The target is antibiotic biosynthesis monooxygenase from Marinifilaceae.

Target sequence: MKDLQDYPKGSLTVMAYFKAVSVYKKDVERITKILVEKVKKTEKGNLIYEASWSVNEPDCIVFHEVFENSQAFETHKETAHFKQWGIETEGMCQPGGNIFVIENDKLF

Starting antibody Fv, numbered sequentially along each chain: VH: EVQLVQSGAEVKKPGESLRISCKGSGYTLDSPIIEWVRQMPGKGLEWMGDIFLYFSDTTYSPSFQGHVTISADKSISTAYLQWSSLKASDTAMYYCARGRIGARRILAYWGQGTLVTVSS VL: DIVMTQTPLSLPVTPGEPASISCKSSQSLYVPEQNINFLTWYLQKPGQSPQLLIYWASKRDSGVPDRFSGSGSGTDFTLKISRVEAEDVGVYYCQNVFGDPKTFGQGTKLEIK

Structure prediction before any mutation:
């Protein structure tokens, strides 16, 4: 696991959330675990890739991702495993999910 | 084309162990759930449980919990159904089945079935 | 467990005539967020594995003739065959795919009389 404090200038934080349809909650979790494993195993430009269930919003899966730079994030979006996640989760989440991309100027 | 090929028919005695298999082919970049269905002679279909092959994560029908073991070897795209001690009441046809990508709960593909006969 | 009840259990029909099979669930299979009823219909022809006919209560699978139709919502579902053909003989099953266990109905045996 990489240390957050070692991130270079120009890193990107990506926060995303999606609300699973309740009957698919376990399926979303399983499919997401595959994505997380493959990102960690193969994407050198990824520094953090974590998924969690929100304790505040029922059935809301939250991603916390950090990439070395914007090119690493663009590369991530083109991977077979990212595209496969989208295909396999089609129709398993409610409308209204959000993705936030934050360019970092690290303070500490 | 997606195919599910099951192991051949089995004739066993009560108390013997058995493992039957369901091998998938004809797809790539897929993370299937394989479902097992029992059909006793002259009877209807019974859902036994399923397995998510990638992690070997199982769900059992309460009627079958503790009576069979569902397992998998994802490296060869194979699911298994196993008994440690067969009973005469285990005589049945056993099907494996799976859904399509994006429709996992809908069993579009079925194996040919494995007939298991348990008799003294 | 969601109990799936099919009626009739035996359905003799004359070729060319319509047929109708009822499936009732002990709980609603409807998910409002997706506007989907999680009910599936299968046909098992004599000596064969089951085959998918209808999913999401009303959607025909690819290659299924348009004489087959599914309808209903919530707890009450119907499979209809507008004109029965000899090849339609077999046992029809509904299945709950809303929750675990993913229970089947008892089956409806369709026969030519």
């Amino acid at each position: 696991m990489k240390d957050l404090q070692d991130y270079p200038k120009g890193s990107l934080t990506v926060m995303a959330y999606f609300k699973a349809v309740s009957v698919y909650k376990k399926d979303v979790e399983r499919i997401t675990k595959i994505l997380v494993e493959k990102v960690k195993k193969t994407e050198k430009g990824n520094l953090i890739y974590e998924a969690s269930w929100s304790v505040n919003e029922p059935d809301c899966i939250v991603f916390h991702e950090v990439f070395e730079n914007s090119q690493a994030f663009e590369t991530h979006k083109e991977t077979a495993h990212f595209k496969q996640w989208g295909i396999e989760t089609e129709g398993m989440c409610q409308p209204g999910g959000n993705i936030f991309v934050i360019e970092n100027d690290k303070l500490f | 084309e997606v195919q599910l090929v099951q192991s051949g028919a089995e004739v066993k005695k009560p108390g013997e162990s058995l493992r039957i298999s369901c091998k998938g082919s004809g797809y790539t970049l897929d993370s299937p759930i394989i479902e097992w269905v029992r059909q006793m002679p002259g009877k209807g279909l019974e859902w036994m449980g399923d397995i998510f092959l990638y992690f070997s994560d199982t769900t059992y029908s309460p009627s079958f919990q503790g009576h069979v073991t569902i397992s998998a070897d994802k490296s060869i795209s194979t699911a298994y159904l196993q008994w440690s001690s067969l009973k005469a009441s285990d005589t049945a046809m056993y099907y494996c089945a799976r859904g399509r990508i994006g429709a996992r709960r809908i069993l579009a593909y079925w194996g040919q079935g494995t007939l298991v006969t348990v008799s003294s | 467990d969601i109990v799936m009840t099919q009626t009739p259990l035996s359905l003799p029909v004359t070729p060319g005539e319509p047929a109708s099979i009822s499936c009732k669930s002990s709980q609603s299979l409807y998910v409002p967020e997706q506007n989907i009823n999680f009910l599936t219909w299968y046909l098992q022809k004599p000596g064969q594995s089951p085959q998918l006919l209808i999913y999401w209560a009303s959607k025909r699978d690819s290659g299924v003739p348009d004489r087959f139709s599914g309808s209903g919502s919530g707890t009450d579902f119907t499979l209809k065959i507008s004109r029965v053909e000899a090849e339609d003989v077999g046992v029809y099953y509904c299945q709950n795919v809303f929750g675990d266990p993913k229970t089947f109905g008892q089956g409806t045996k369709l026969e030519i009389k």

None of these binders has been made or tested; all structures and binding outcomes are predictions.

## Variant 1

Q: With heavy Y to F at position 54, I to V at 101 and R to Q at 105, where does predicted binding stand against the starting design?

A: Far behind. Originally, heavy Y54 rests on target I34, heavy I101 meets target I87, and heavy R105 forms a salt bridge with target D27. The variant has no reliable pose, so we cannot say which loss matters.

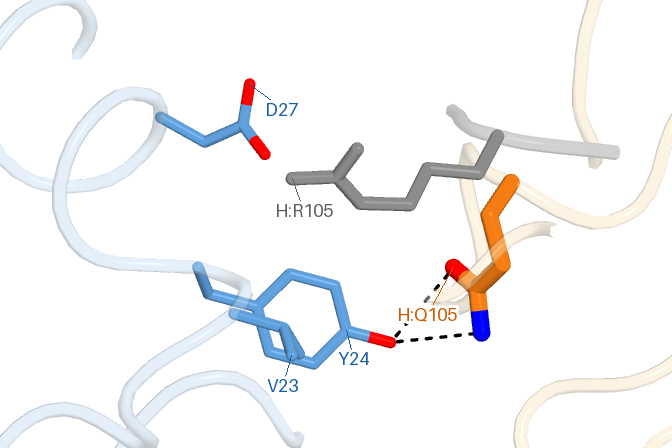
Heavy R to Q at position 105 beside target V23, Y24 and D27, with the old side chain gray, the new one orange and the target blue. These views use one predicted model apiece and draw its polar contacts as dashes; the description keeps to bonds found in a majority of the models.

## Variant 2

Q: A colleague expects heavy L to S at position 29, I to V at 33 and R to G at 104 to weaken binding. Does the prediction agree?

A: Yes, by a wide margin. In the current lead, heavy L29 hydrogen-bonds through its backbone to target Q84, heavy I33 grazes target D27 and R30, and heavy R104 pairs with target E88. Glycine removes that charge and may loosen CDR-H3, but no dependable pose emerges to check this.

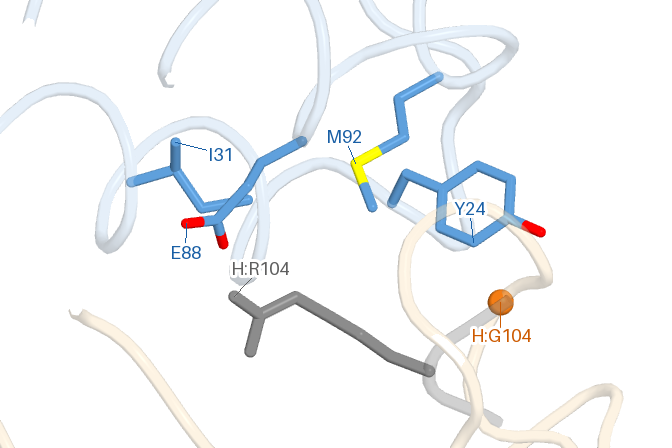
Heavy R to G at position 104, overlaid on the earlier pose, with target Y24, I31, E88 and M92.

## Variant 3

Q: Do heavy S to G at position 31, heavy Y to H at 54 and light F to Y at 98 weaken or strengthen predicted binding?

A: They weaken it greatly, leaving the placement uncertain. Glycine lacks the hydroxyl with which heavy S31 bonds to target E88. The other mutations put more polar rings where target I34 and V23 were contacted, possibly a poor match for these hydrophobic residues.

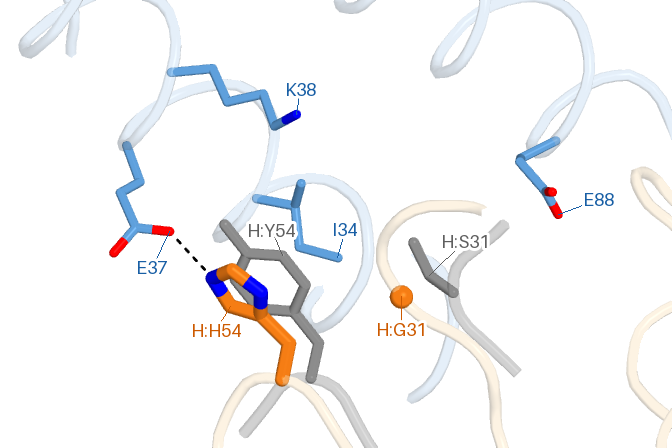
Heavy Y to H at position 54 and S to G at 31, with target I34, E37, K38 and E88.

## Variant 4

Q: What is your best estimate for heavy T to I at position 59, heavy R to G at 105 and light F to Y at 98?

A: Much weaker binding, by this estimate. Heavy T59 only brushes target K26 and R30, while heavy R105 pairs with target D27 and light F98 lies against target V23. No convincing pose remains to separate the three effects.

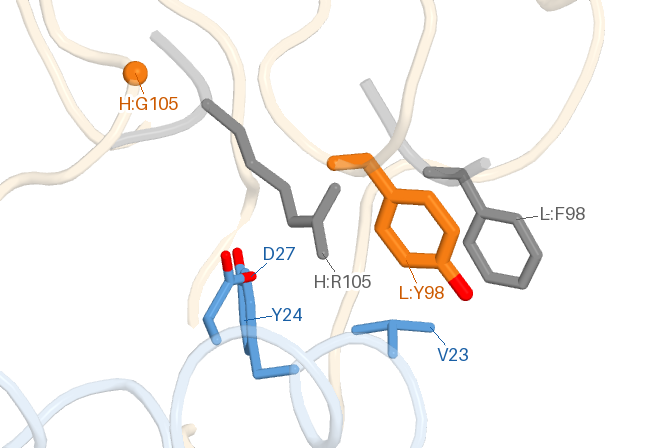
Heavy R to G at position 105 and light F to Y at 98, with target V23, Y24 and D27.

## Variant 5

Q: True or false: heavy Y to D at position 54, alone, is predicted to favor binding.

A: False; it strongly disfavors it, and the pose becomes unreliable. The tyrosine in CDR-H2 covers target I34, and a short, charged aspartate is probably a poor substitute on that nonpolar surface.

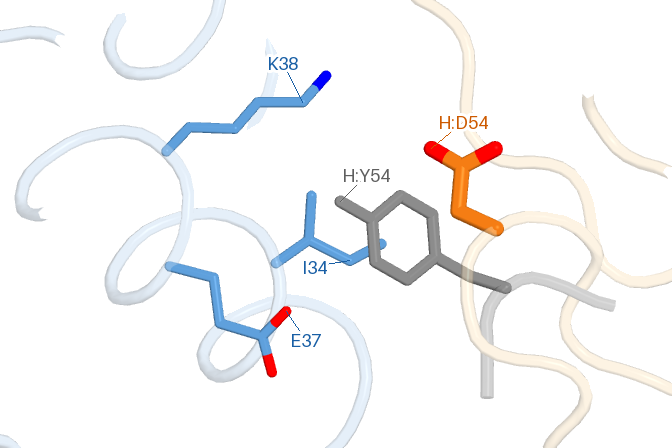
Heavy Y to D at position 54, with target I34, E37 and K38.

## Variant 6

Q: Do heavy G to R at position 102 and R to H at 105 tend to improve or spoil modelled binding?

A: They improve it, and this becomes the current lead. Heavy G102 hardly reaches target E90, whereas arginine forms a salt bridge with it. Heavy H105 holds target D27 by a hydrogen bond in place of a salt bridge. The pose shifts too: heavy F52 and Y54 leave target I34, F52 gaining target D27 and M92, and Y54 gaining target Q84. The new charge pair plausibly helps, though neither mutation is tried alone.

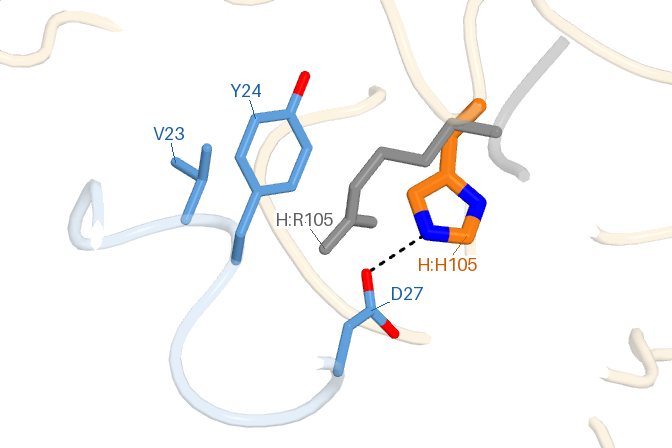
Heavy R to H at position 105, with target V23, Y24 and D27.

## Variant 7

Q: Where do heavy D to W at position 57, heavy R to H at 102 and light V to T at 31 leave predicted binding relative to the current lead?

A: Far behind, with no trustworthy pose. Heavy D57 and R102 form salt bridges with target R30 and E90, which tryptophan and a mostly neutral histidine are unlikely to replace. Light V31 only skims target S22 and V23, so the lost charges are the likelier cause.

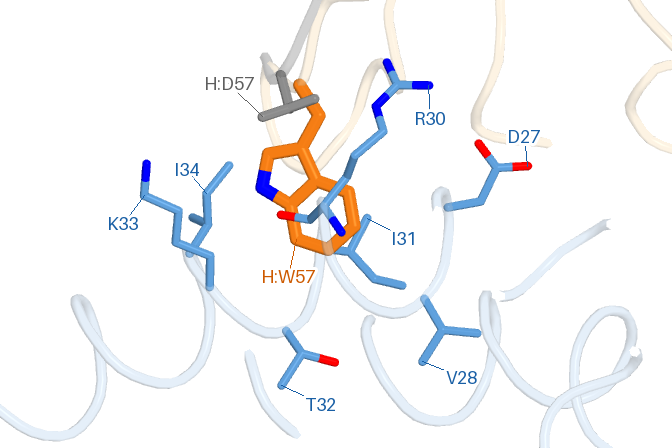
Heavy D to W at position 57, overlaid on the earlier pose, with target D27, R30, I31 and I34 among the residues drawn.

## Variant 8

Q: My colleague thinks heavy F to V at position 52, Y to K at 54 and R to K at 102 will lower predicted affinity. Is that so?

A: Yes, sharply. Heavy F52 spreads across target D27, R30, I31, E88 and M92, and heavy Y54 leans on target H81 and Q84. Lysine at 102 keeps the charge that suits target E90, which points toward the missing rings, though no settled pose confirms it.

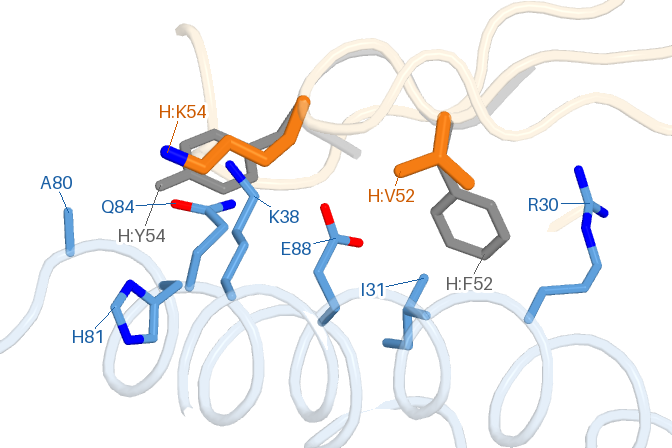
Heavy F to V at position 52 and Y to K at 54, overlaid on the earlier pose, with target R30, I31, K38, A80, H81, Q84 and E88.

## Variant 9

Q: Do heavy R to P at position 104 and light Q to L at 34 weaken or strengthen computed binding?

A: They weaken it. Heavy R104 engages target Y24, E88 and M92, but proline keeps only M92. Light L34 retains target V21 and adds Y24. The pose shifts, taking heavy F52 off target D27, I31 and M92 and back onto I34, which may be part of the cost.

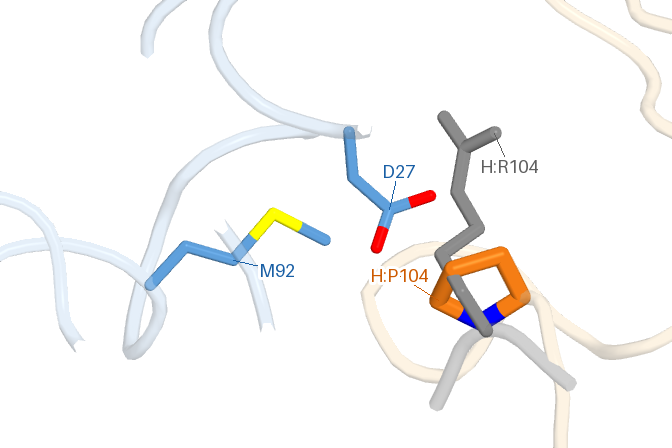
Heavy R to P at position 104, with the old binder overlaid on the new pose beside target D27 and M92.

## Variant 10

Q: Would you estimate that heavy R to K at position 104 strengthens, weakens or preserves binding?

A: It roughly preserves it, by this estimate, and the current lead stays. Lysine still lies against target Y24 and M92 and bonds to the backbone of target E88. The salt bridge to E88 and the hydrogen bond to Y24 disappear, suggesting that neither is essential.

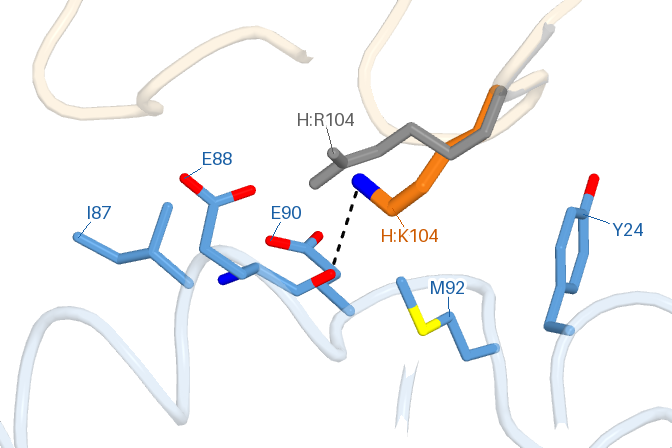
Heavy R to K at position 104, with target Y24, I87, E88, E90 and M92.

## Variant 11

Q: True or false: light F to V at position 98 would favor binding in the model.

A: True, and it is carried forward. Both side chains in CDR-L3 contact target V23, but with valine, heavy H105 also settles against target Y24 and D27. The smaller residue may let the neighboring heavy loop sit closer.

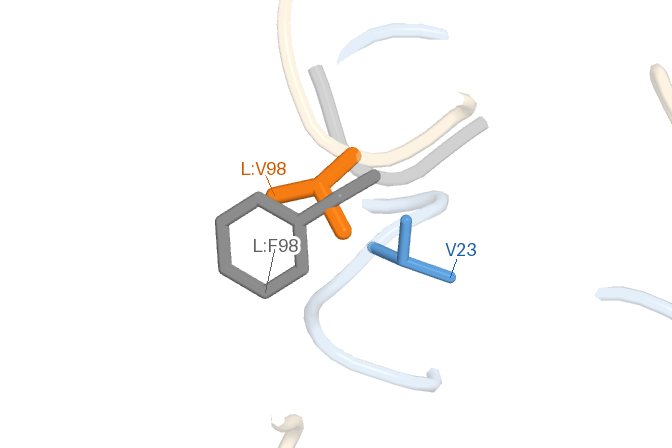
Light F to V at position 98, with target V23.

## Variant 12

Q: Do heavy L to S at position 29, heavy R to P at 104 and light Q to L at 34 improve or spoil predicted binding?

A: They improve it, giving a new current lead. Heavy S29 gives up a faint contact with target I87. Heavy P104 loses target E88 but keeps Y24 and M92, including a backbone hydrogen bond to Y24. Light L34 stays on target V21, and light E33 gains target S22 and Q94.

The same proline and leucine fared worse in variant 9, where the pose shifted. Heavy S29, light V98 or both may make the difference; the contacts do not settle which.

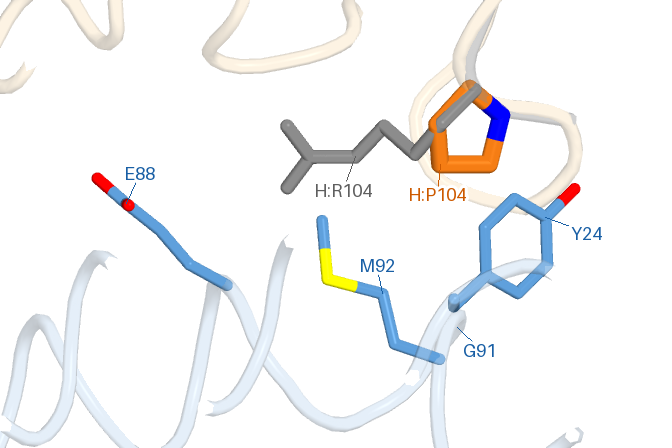
Heavy R to P at position 104, with target Y24, E88, G91 and M92.

## Variant 13

Q: Where does predicted binding stand after heavy S to A at position 31 and I to T at 33?

A: Behind the current lead. Neither CDR-H1 position makes much contact, before or after, yet the pose moves. Heavy D30 and D50 gain salt bridges to target K38 and K26, while heavy P32 loses target E88 and heavy F52 loses target D27 and M92. The new charge pairs apparently cannot repay the lost packing.

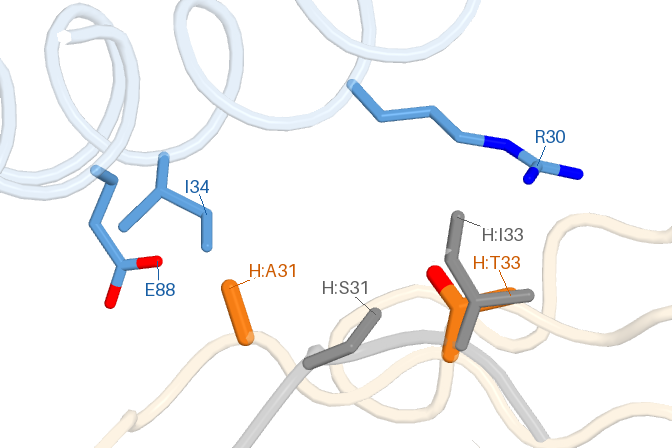
Heavy I to T at position 33 and S to A at 31, with the old binder overlaid on the new pose beside target R30, I34 and E88.

## Variant 14

Q: A colleague suspects that heavy D to K at position 50, heavy R to Q at 102 and light F to T at 38 reduce binding. Does the prediction concur?

A: Yes, and the drop is large. Heavy position 50 switches its salt bridge from target R30 to D27, and heavy Q102 keeps only a hydrogen bond to target E90. Light T38 loses the ring's hold on target V23 and Y24. Heavy F52 and P104 also slip off target R30 and Y24 respectively, so the damage looks distributed.

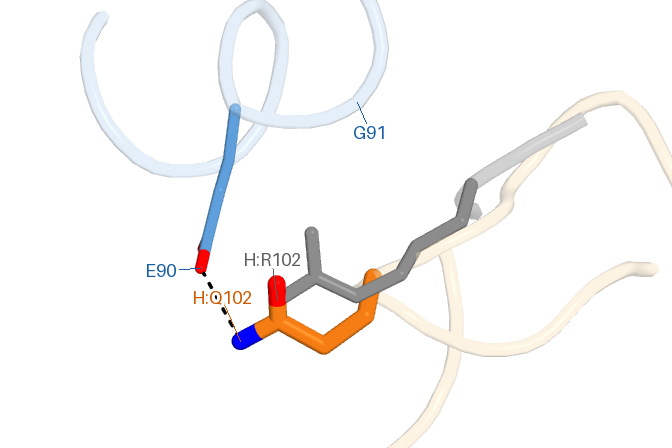
Heavy R to Q at position 102, with target E90 and G91.

## What the target wants

The best design is variant 12: VH: EVQLVQSGAEVKKPGESLRISCKGSGYTSDSPIIEWVRQMPGKGLEWMGDIFLYFSDTTYSPSFQGHVTISADKSISTAYLQWSSLKASDTAMYYCARGRIRAPHILAYWGQGTLVTVSS VL: DIVMTQTPLSLPVTPGEPASISCKSSQSLYVPELNINFLTWYLQKPGQSPQLLIYWASKRDSGVPDRFSGSGSGTDFTLKISRVEAEDVGVYYCQNVVGDPKTFGQGTKLEIK

It carries heavy S29, R102, P104 and H105 with light L34 and V98. Its predicted binding is far better than the start's, with moderate confidence in the interface.

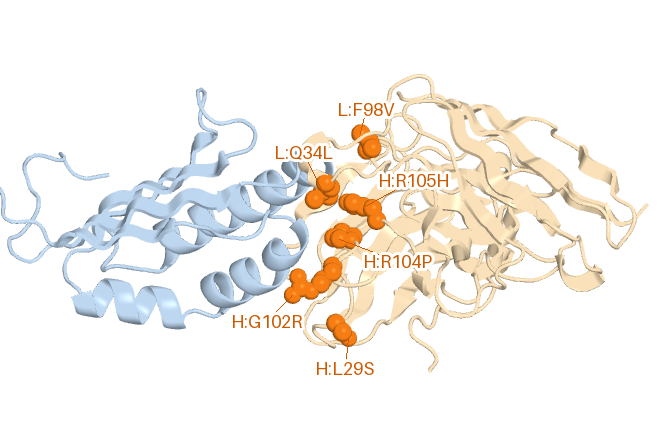
The final complex, with the target pale blue, the binder pale orange and the mutated side chains as orange spheres.

The predictions favor aromatic residues in CDR-H2: heavy F52 against target D27, R30, I31 and M92, Y54 against H81 and Q84, and F55 against I31, I34 and W85. They favor acids at heavy 50 and 57 for target R30, arginine at heavy 102 for target E90, and histidine at heavy 105 for target Y24 and D27, though these are never tested singly.

Target V21, V23 and Y24 suit nonpolar partners: light L34, light F38 and a compact valine at light 98. Heavy 104 appears to need packing against target Y24 and M92 more than a charge, with proline succeeding only in some company.

The predictions argue against aspartate at heavy 54, and against combinations that strip the CDR-H2 rings, remove the charge pairs with target R30 and E90, or draw heavy F52 away from target M92.